A helical surface that mixes carboxylates with isoleucines and tyrosines poses a chemical problem: a binder must cover the nonpolar groups while replacing the water it strips from the charged ones. The target here, an endonuclease/exonuclease/phosphatase domain-containing protein from Nicotiana, presents such a surface to a 92-residue helical minibinder. Every structure and binding effect described below is predicted by computation, not measured.

Target sequence: MDALIWNIRSVNTQQAFEMLIKSHRKNHYEFIGLMELMQQARTLEKYRNRIGFAQVIANVSNKIWAFIDEVYEVTVMYNLVQQLTLRLYHSETHVEFVLILVYAKCDAIERIELWDSLYYMASDMTIPWLVGGDFNVIWDEEEKIGGLLVHLNEIDDFRHSINTCNLSDLGFKGSIFTWSNGRAEEDCIFKRLDRCVANAEFQQIFPGIEVQHLAKIGSDHSPMQLRCDIKKPPVKKPFRFLNFLVEHASFKEVVKQNWNADFSANPYVLFNHKLKKVKKALSGWSKSTYGDIFQKIASLEEVVIVHEAEFEANPTKQNRQRLQNVQAELIRYLALEEKYWKQKSGMS

Starting binder: GDDEELEELERELEEAVALLTKFIDYSQYRIRAARKRLADAEEALRREDTPERRKKVRALKLLLRRAQRLYRMFREDRAEARRRLREVRRRR

The predicted pose of the binder on its target:
């Protein structure tokens, strides 16, 4: 499974969406989970068609949107304010797992409803399950630079939830920080707010899991690219135990009555070796308008990663301006690419 | 047959009792944690009455009520599952 999970919060939703389309065109995702798209629910089908997915589902708060390839049979298990729980069955490989998209509240007390929901719904689950998204909390102080000290109760609530659910962090490549406030010097804040966690059963069916933190283009959050290699299909585990409690009228009623609310954030990393090589290679390439646009976009994505690294290591006003300049250049080329595809497809 | 169905039902009821016991313990933990946080938040509100501190006290009161409601529900459900388990064991 190739998937993207992204808090796409932006001051310019069109620019963030262009980056999403670019990433999907390159990677051919089977699943896209978005948080904070900030669009009306009545536009779900419009976005499904523009991205090119067979299925779209929004959670009750309209803060989580899931785009799902037709290869998956999908069942909505739970639809709550801070999470969307989907059972996915791959029609070709017969792989079955649960995927939970999270968009946690900025307020620590409100997040406790999310932690409780994970514990009661899935802590004893014997099938493969993955939880991914914006948890809006760090695991420890190494996952943050700047800002106010995080209250230990918030971190302890998060650690308790993950540990009692028997989940483990899938790790990442790229910058540890998935969010930045974009400010310079003593006002800068960097945090790891976005992650993927899974149980042992999920890691057994996907032994080659890789999470990549991508560049923050169009959002103050890094997209998480998830690549899962398929092993042999797992033996199906009994689902009846979870279904017994899920179907219990008192539990369903409490879930319906008690869970509502929202909020966000972002950041990046990497290096100057690739930048020098990419700049040299691009100067030597043939200049067709079509080839030049796509090659320039690929080059600029690498350059943005390098400038994100420089800003994270030394968040001066100068390094912020350099990062913003390269981001603006990439956005211009994404707009050129969008015009090209509209002309080629006959779309207006 | 009927004997296989009763054995399966017994296993399911045993698993339900064990899971509900975990949920009772977790909801007790949440009740204790919410009471402690509420006491601290009420003390802070007494020192300085602000809209943020009033909101925090209200949120913690709701959190405590939810945890207490879940605790009562899980206890009732476990009692019912134990009753059914005794009946199934008597029939076997």
């Amino acid at each position: 499974m190739d998937a993207l999970i992204w808090n796409i919060r932006s001051v310019n939703t069109q620019q963030a969406f262009e980056m999403l389309i670019k990433s999907h065109r390159k990677n051919h995702y089977e699943f896209i989970g978005l948080m904070e798209l900030m669009q009306q629910a009545r536009t779900l089908e419009k976005y499904r068609n523009r991205i090119g997915f067979a299925q779209v589902i929004a959670n009750v708060s309209n803060k989580i949107w899931a785009f799902i390839d037709e290869v998956y049979e999908v069942t909505v298990m739970y639809n709550l304010v801070q999470q969307l729980t989907l059972r996915l069955y791959h029609s070709e490989t017969h792989v079955e797992f649960v995927l939970i998209l999270v968009y946690a509240k900025c307020d620590a007390i409100e997040r406790i409803e999310l932690w409780d929901s994970l514990y009661y719904m899935a802590s004893d689950m014997t099938i493969p399950w993955l939880v991914g998204g914006d948890f809006n909390v760090i695991w420890d102080e190494e996952e943050k630079i700047g800002g106010l000290l995080v209250h230990l109760n918030e971190i302890d609530d998060f650690r308790h939830s993950i540990n009692t659910c028997n989940l483990s962090d899938l790790g990442f490549k790229g910058s540890i920080f998935t969010w930045s406030n974009g400010r310079a010097e003593e006002d800068c804040i960097f945090k790891r707010l976005d992650r993927c966690v899974a149980n042992a059963e999920f890691q057994q069916i996907f032994p080659g899991i890789e999470v990549q933190h991508l560049a923050k283009i169009g959002s103050d959050h890094s997209p998480m690219q998830l690549r899962c290699d398929i092993k042999k299909p797992p033996v199906k585990k009994p689902f009846r135990f979870l279904n017994f409690l899920v179907e219990h009228a008192s539990f369903k009623e409490v879930v319906k009555q008690n869970w509502n609310a929202d909020f966000s954030a972002n950041p990046y990393v990497l290096f100057n070796h690739k930048l020098k090589k990419v700049k040299k290679a691009l100067s030597g390439w043939s200049k067709s308008t079509y080839g030049d646009i796509f090659q320039k976009i690929a080059s600029l994505e690498e350059v943005v990663i390098v400038h994100e690294a420089e800003f994270e290591a030394n968040p001066t006003k100068q390094n912020r301006q350099r990062l913003q300049n390269v981001q603006a250049e990439l956005i211009r080329y994404l707009a050129l690419e969008e015009k090209y595809w509209k002309q080629k497809s006959g779309m207006s | 047959g009927d004997d296989e169905e009763l054995e399966e039902l017994e296993r399911e009821l045993e698993e339900a009792v064990a899971l509900l016991t975990k949920f009772i313990d977790y909801s007790q933990y949440r009740i204790r944690a919410a009471r402690k946080r509420l006491a601290d938040a009420e003390e802070a509100l007494r020192r300085e009455d602000t809209p943020e501190r009033r909101k925090k006290v209200r949120a913690l009161k709701l959190l405590l009520r939810r945890a207490q409601r879940l605790y009562r529900m899980f206890r009732e459900d476990r009692a019912e599952a134990r009753r059914r388990l005794r009946e199934v064991r008597r029939r076997r």

Each mutant is compared with the parent, the best design up to that point. Mutations always belong to the binder, whose first helix initially lies along target Y119, Y120, H160 and D157 while its second reaches target I109, I112 and E113.

## Mutant 1: A16E and Y26F

Both positions lie in the first helix. A16 makes no lasting contact, whereas Y26 hydrogen-bonds to target D116 and rests against D116, Y119, Y120 and H160. For this pair, the model expects binding to fall sharply. No reliable binding mode emerges, and the parent stays. Phenylalanine lacks the hydroxyl that can satisfy a carboxylate, a plausible cause, although the added charge at 16 may also contribute.

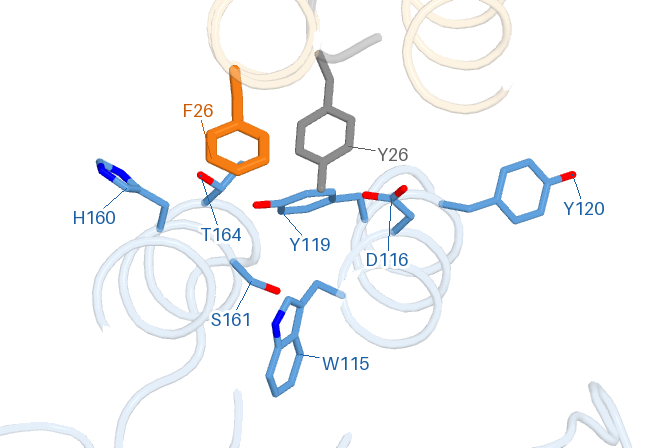
Y26F near target D116, Y119, Y120 and H160, with the old side chain gray, the new one orange and target residues blue. The close-ups each come from a single predicted structure, whose polar contacts are dashed; the description keeps to bonds found in a majority of the models.

## Mutant 2: L20F and R66M

L20, in the first helix, has no steady partner on the target. R66, in the second, forms salt bridges with target E113 and D116. The computed result is much weaker binding, with no credible placement of the binder. Methionine cannot pair with either acid, which may explain the loss, but the bulkier residue at 20 is not ruled out.

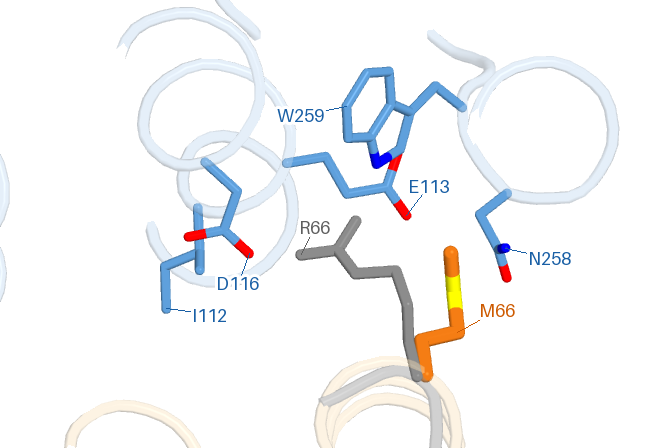
R66M, laid onto the parent's pose, near target I112, E113 and D116.

## Mutant 3: F23L and Y26W

F23 nestles against target Y119, Y120 and L245, one helical turn from binder Y26 and its hydrogen bond to target D116. One would expect this mutant to bind far more weakly than the parent. Its position on the target is uncertain. Tryptophan is larger than tyrosine and holds its donor elsewhere, so it may fit poorly beside D116; the share due to leucine is unknown.

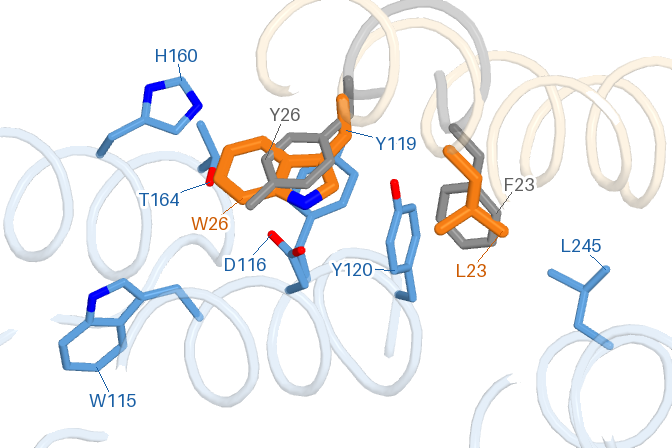
Y26W and F23L, laid onto the parent's pose, near target D116, Y119, Y120 and L245.

## Mutant 4: L63K and R66Y

In the second helix, L63 covers target I112 and R66 pairs with target E113 and D116. With both replaced, the model expects binding to drop steeply, and it settles on no convincing complex. The positive charge in effect moves from an acidic neighborhood to a hydrophobic one, which probably suits neither.

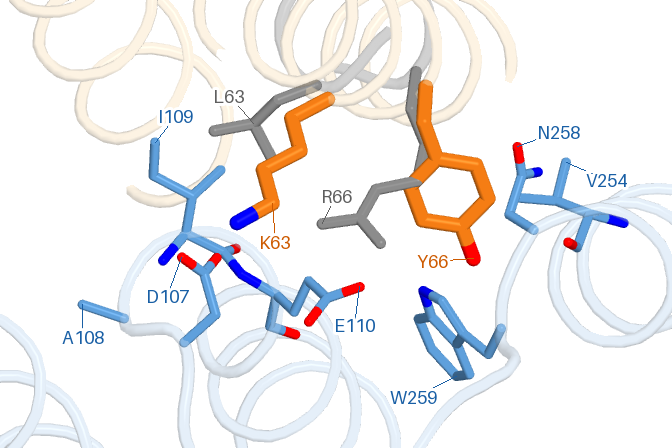
R66Y and L63K, laid onto the parent's pose, near target A108, I109 and E110.

## Mutant 5: K22E and F74A

K22, in the first helix, only grazes target Y119, while F74, in the second, leans on target Y120. Much weaker binding is computed, and the model cannot place the binder with any assurance. Alanine gives up a broad nonpolar surface and glutamate brings negative charge toward an already acidic face. Either could be responsible.

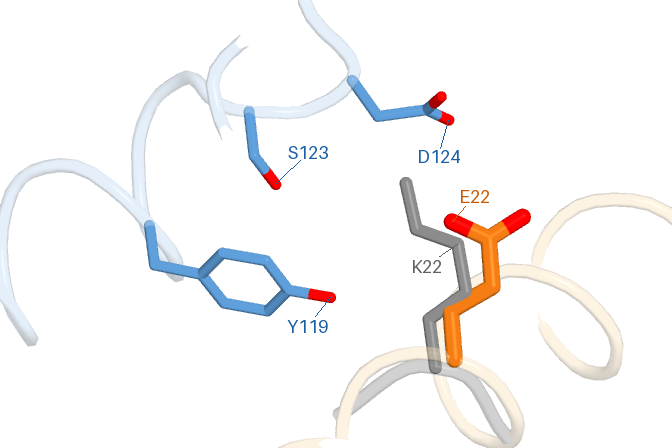
K22E, laid onto the parent's pose, near target Y119, S123 and D124.

## Mutant 6: R66E and L70I

R66 bridges target E113 and D116, and L70, a turn farther along, touches target Y120. One would expect this mutant to hold the target far less tightly than the parent. There is no dependable pose to inspect. Glutamate would presumably repel the acids that arginine attracts, and β-branched isoleucine is somewhat less suited to a helix than leucine.

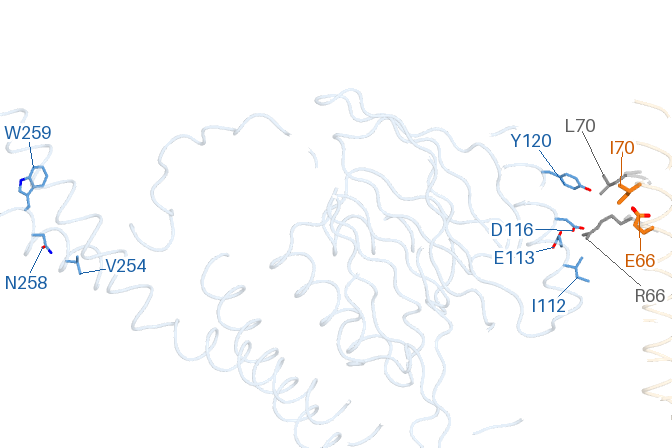
R66E and L70I near target E113, D116 and Y120.

## Mutant 7: Y29R and R66K

Y29, in the first helix, lies against target H160, and R66 is salt-bridged to target E113 and D116. For these mutations, the model expects binding to fall a long way, leaving no well-defined complex. Lysine keeps the charge at 66, so either arginine's broad guanidinium group matters in this parent or losing the ring at 29 is costly. Every replacement of R66 so far has had a companion mutation, which leaves its own importance unsettled.

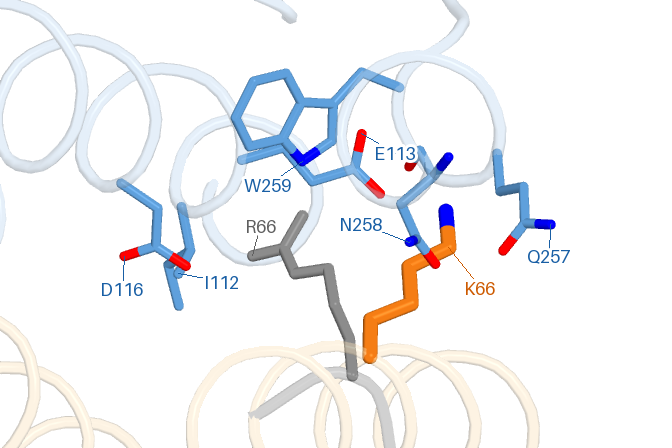
R66K, laid onto the parent's pose, near target I112, E113 and D116.

## Mutant 8: E15M and F23Y

E15, early in the first helix, has no persistent contact, and F23 sits against target Y119, Y120 and L245. Computed binding is essentially unaltered, so the parent is retained. M15 finds no partner either. Y23 keeps both target tyrosines, trades L245 for S123 and hydrogen-bonds to the backbone of Y120. The position appears to tolerate a polar group, though the new bond may merely repay the cost of taking a hydroxyl out of water.

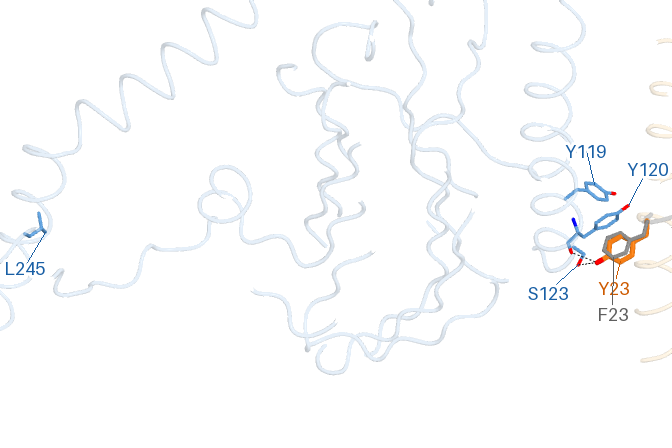
F23Y near target Y119, Y120, S123 and L245.

## Mutant 9: E12D and L19M

In the first helix, E12 forms a salt bridge with target R240 and L19 contacts target D124. One would expect the mutant to bind much more weakly than the parent. No trustworthy arrangement is found. Aspartate has a shorter reach and methionine is more flexible, but the contacts do not readily explain so large an effect from such conservative changes.

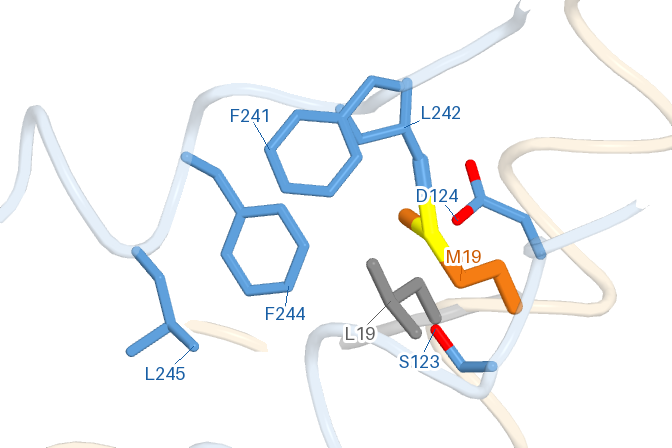
L19M near target S123, D124, L242 and L245.

## Mutant 10: R37T and L60Y

R37, in the first helix, pairs with target D157, lies along N153 and hydrogen-bonds to its backbone. L60, in the second, touches target I109. Here the model expects binding to fall, and the parent stands.

T37 still hydrogen-bonds to N153 but loses D157, while Y60 stays on I109. The binder shifts, breaking the salt bridge from its R30 to target D116 and the contacts of its K56 with I109 and L70 with Y120. Threonine may be too short to span N153 and D157, or the larger ring at 60 may displace the helices.

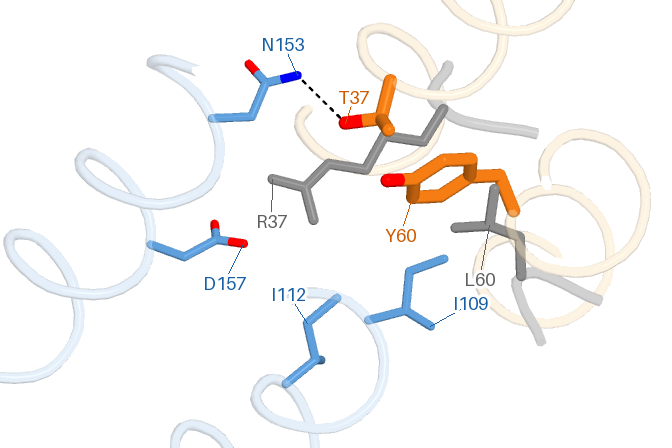
R37T and L60Y near target I109, I112, N153 and D157.

## Mutant 11: R37Y and A59K

R37 links the backbone of target N153 to the carboxylate of D157, and A59, in the second helix, just brushes target I109. The computation gives tighter binding, and this mutant becomes the parent.

Y37 keeps the backbone hydrogen bond, packs against both N153 and D157, and replaces the salt bridge with a hydrogen bond to D157. K59 makes only glancing contact with target E110. As the binder moves, its D40 gains a hydrogen bond to N153 and its L70 leaves Y120. Tyrosine plausibly helps by combining reach, a flat surface and a donor, but lysine's attraction to the acidic site may contribute too.

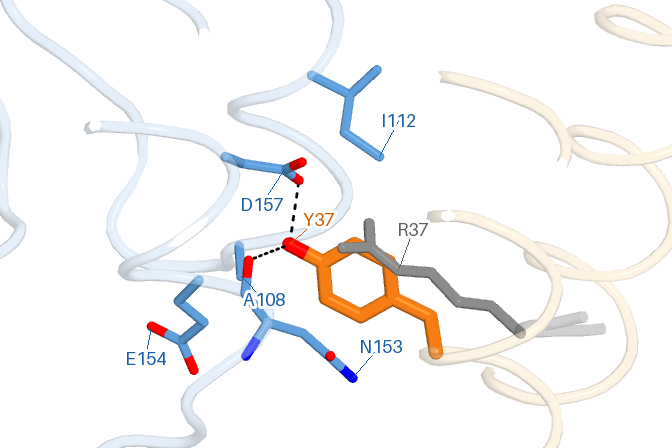
R37Y near target A108, I112, N153, E154 and D157.

## Mutant 12: F23L and Y29I

In the current parent, F23 rests on target Y119 and Y120, while Y29 touches target H160 and hydrogen-bonds to D157. One would expect this mutant to bind far less tightly, and the model offers no firm pose for it. Branched isoleucine may be a poor substitute for a flat ring against histidine. F23L has now appeared in two poorly scoring mutants, but never alone.

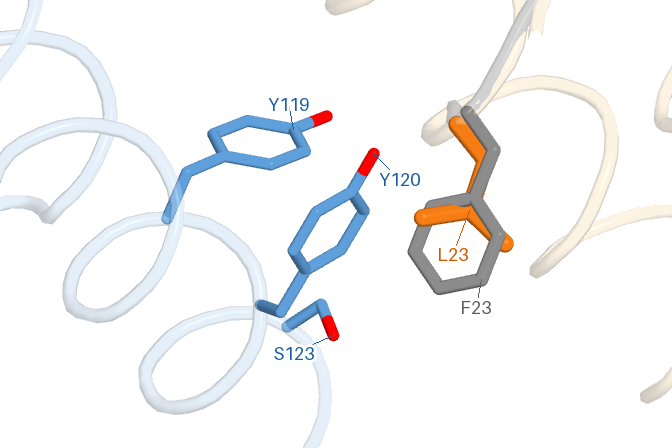
F23L, laid onto the parent's pose, near target Y119, Y120 and S123.

## Mutant 13: Y29F and K59R

Y29 contacts target H160 and hydrogen-bonds to D157, and K59 skims target E110. For this combination, the model expects binding to weaken, so neither mutation is adopted. In the shifted complex, F29 keeps H160 but cannot hydrogen-bond to D157, and R59 lightly touches I109 instead of E110. Losing a donor to D157 with nothing in its place is one possible cause; the change at 59 is another.

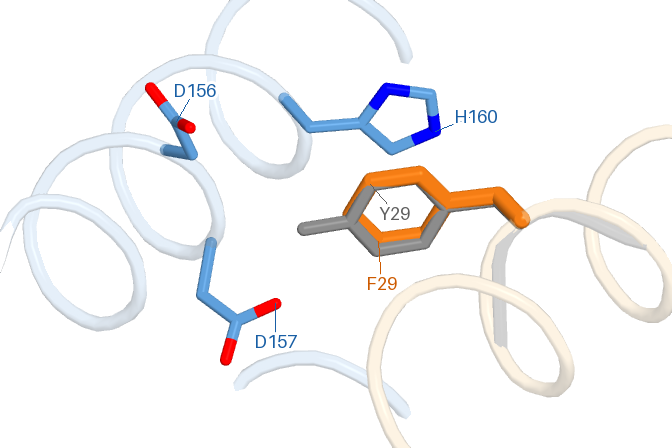
Y29F near target D156, D157 and H160, with the parent laid onto the new pose.

## Mutant 14: R30N and Y37T

R30, in the first helix, lies across target I112 and forms a salt bridge with D157. Y37 packs against and hydrogen-bonds to both N153 and D157. Computed binding is far weaker, with no convincing docked structure. Both replacements are shorter and one removes a charge, so they probably leave D157 without two of its partners.

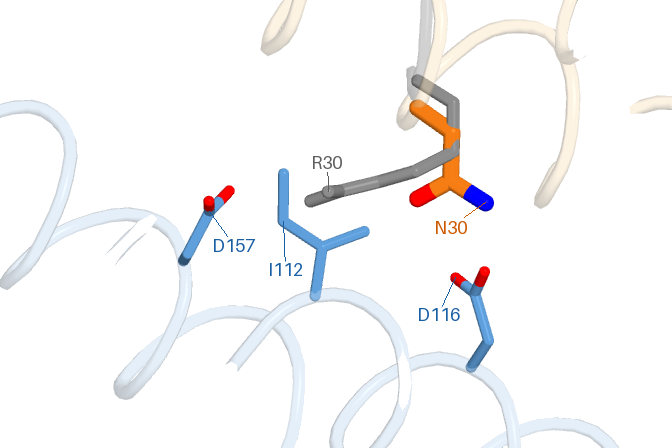
R30N, laid onto the parent's pose, near target I112, D116 and D157.

## Mutant 15: Y29F and A33Q

Y29 engages target H160 and D157, while A33, one turn along, scarcely reaches D157. One would expect this mutant to bind more tightly than the parent, which it now replaces.

F29 stays against H160, and Q33 hydrogen-bonds to D157 and the backbone of N153. The binder repositions, bringing its K36 onto target N153, its R65 into a salt bridge with E301, and its R66 against Y268. Since Y29F also occurs in mutant 13, the contrast suggests that glutamine supplies the donor that phenylalanine lacks. The two mutants also differ at 59, however, and A33Q is not tested alone.

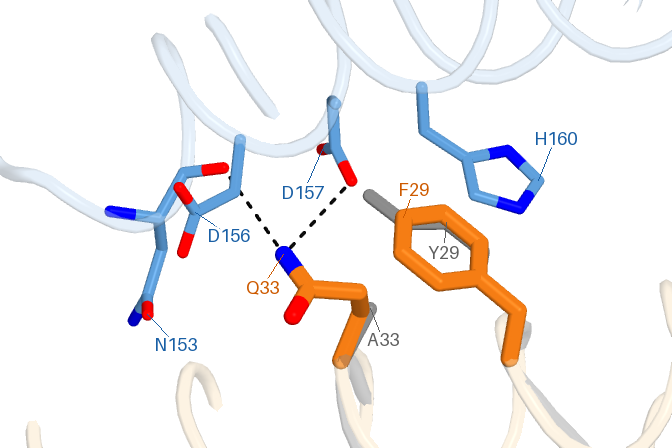
Y29F and A33Q near target N153, D156, D157 and H160, with the parent laid onto the new pose.

## Mutant 16: R30F and Y37W

R30 covers target I112 and pairs with D157. Y37 now packs against target A108, N153 and D157, and hydrogen-bonds to D157 and the backbones of N153 and E154. With these mutations, the model expects binding to fall drastically, and no secure pose results. Phenylalanine offers D157 no polar partner, and tryptophan is unlikely to reproduce tyrosine's hydrogen bonds, so the added nonpolar surface seems a poor exchange.

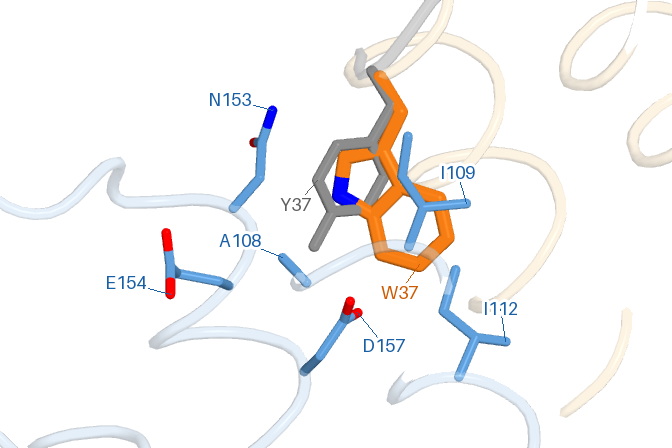
Y37W, laid onto the parent's pose, near target A108, N153, E154 and D157.

## Mutant 17: F23N and R72W

F23 contacts target Y119, Y120 and F271, and R72, in the second helix, lies against target W341. Tighter binding is computed, and both mutations are kept.

N23 hydrogen-bonds to Y119, including through the backbone, whereas W72 has no stable target contact. The pose changes again: binder F29 gains contact with target D157, while binder D40, R58 and L62 lose their links to target N153, E308 and E301, respectively. Asparagine may favor a polar fit beside Y119, an option leucine lacks, but R72W could also drive the movement. The contacts alone do not account for the gain.

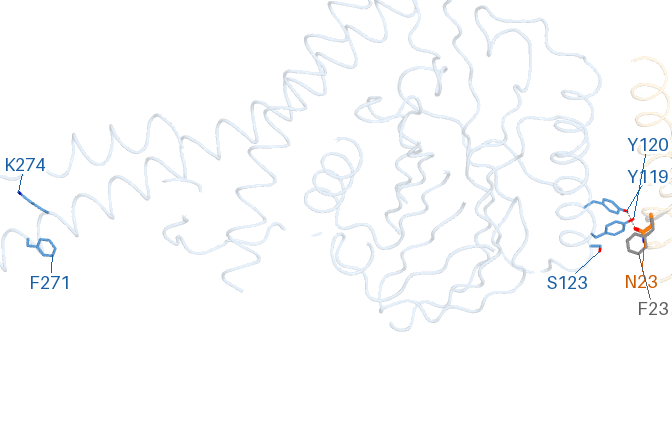
F23N near target Y119, Y120, S123 and F271.

## The final design

Mutant 17 is the best design overall, carrying F23N, Y29F, A33Q, R37Y, A59K and R72W. Its interface is modelled with confidence, and it is predicted to bind far better than the starting design.

Final binder: GDDEELEELERELEEAVALLTKNIDYSQFRIRQARKYLADAEEALRREDTPERRKKVRKLKLLLRRAQRLYWMFREDRAEARRRLREVRRRR

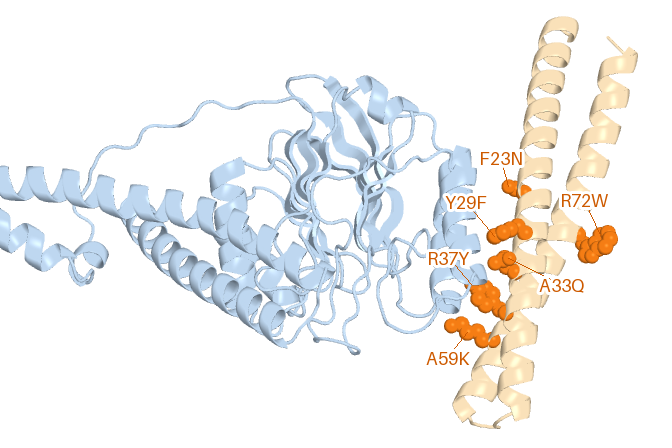
The final complex, with the target pale blue, the binder pale orange and side chains that differ from the start as orange spheres.

The predictions favor a first helix that surrounds target D157 and N153 with far-reaching polar side chains: arginine at 30 for the salt bridge, glutamine at 33 and tyrosine at 37 for hydrogen bonds, and lysine at 36 along N153. Binder R30 and Y37 also cover target I112. Tyrosine at 26 satisfies target D116 while packing against Y119 and H160, and a ring at 29 rests on H160, with phenylalanine favored only in the company of Q33. Position 23 need not be aromatic, since asparagine there joins the backbone of binder K22 in hydrogen-bonding to target Y119. From the second helix, K56 and L60 cover target I109, and K59 pairs with E110.

The predictions disfavor mutants that remove partners of D116 or D157 without replacing them, or that contain tryptophan at 26 or 37, threonine at 37, leucine at 23, or a nonaromatic residue at 29. Replacing R66 also fares badly in the starting design, although that residue makes no steady contact in the final one. Because all the mutations come in pairs, these preferences apply most securely to the combinations tried.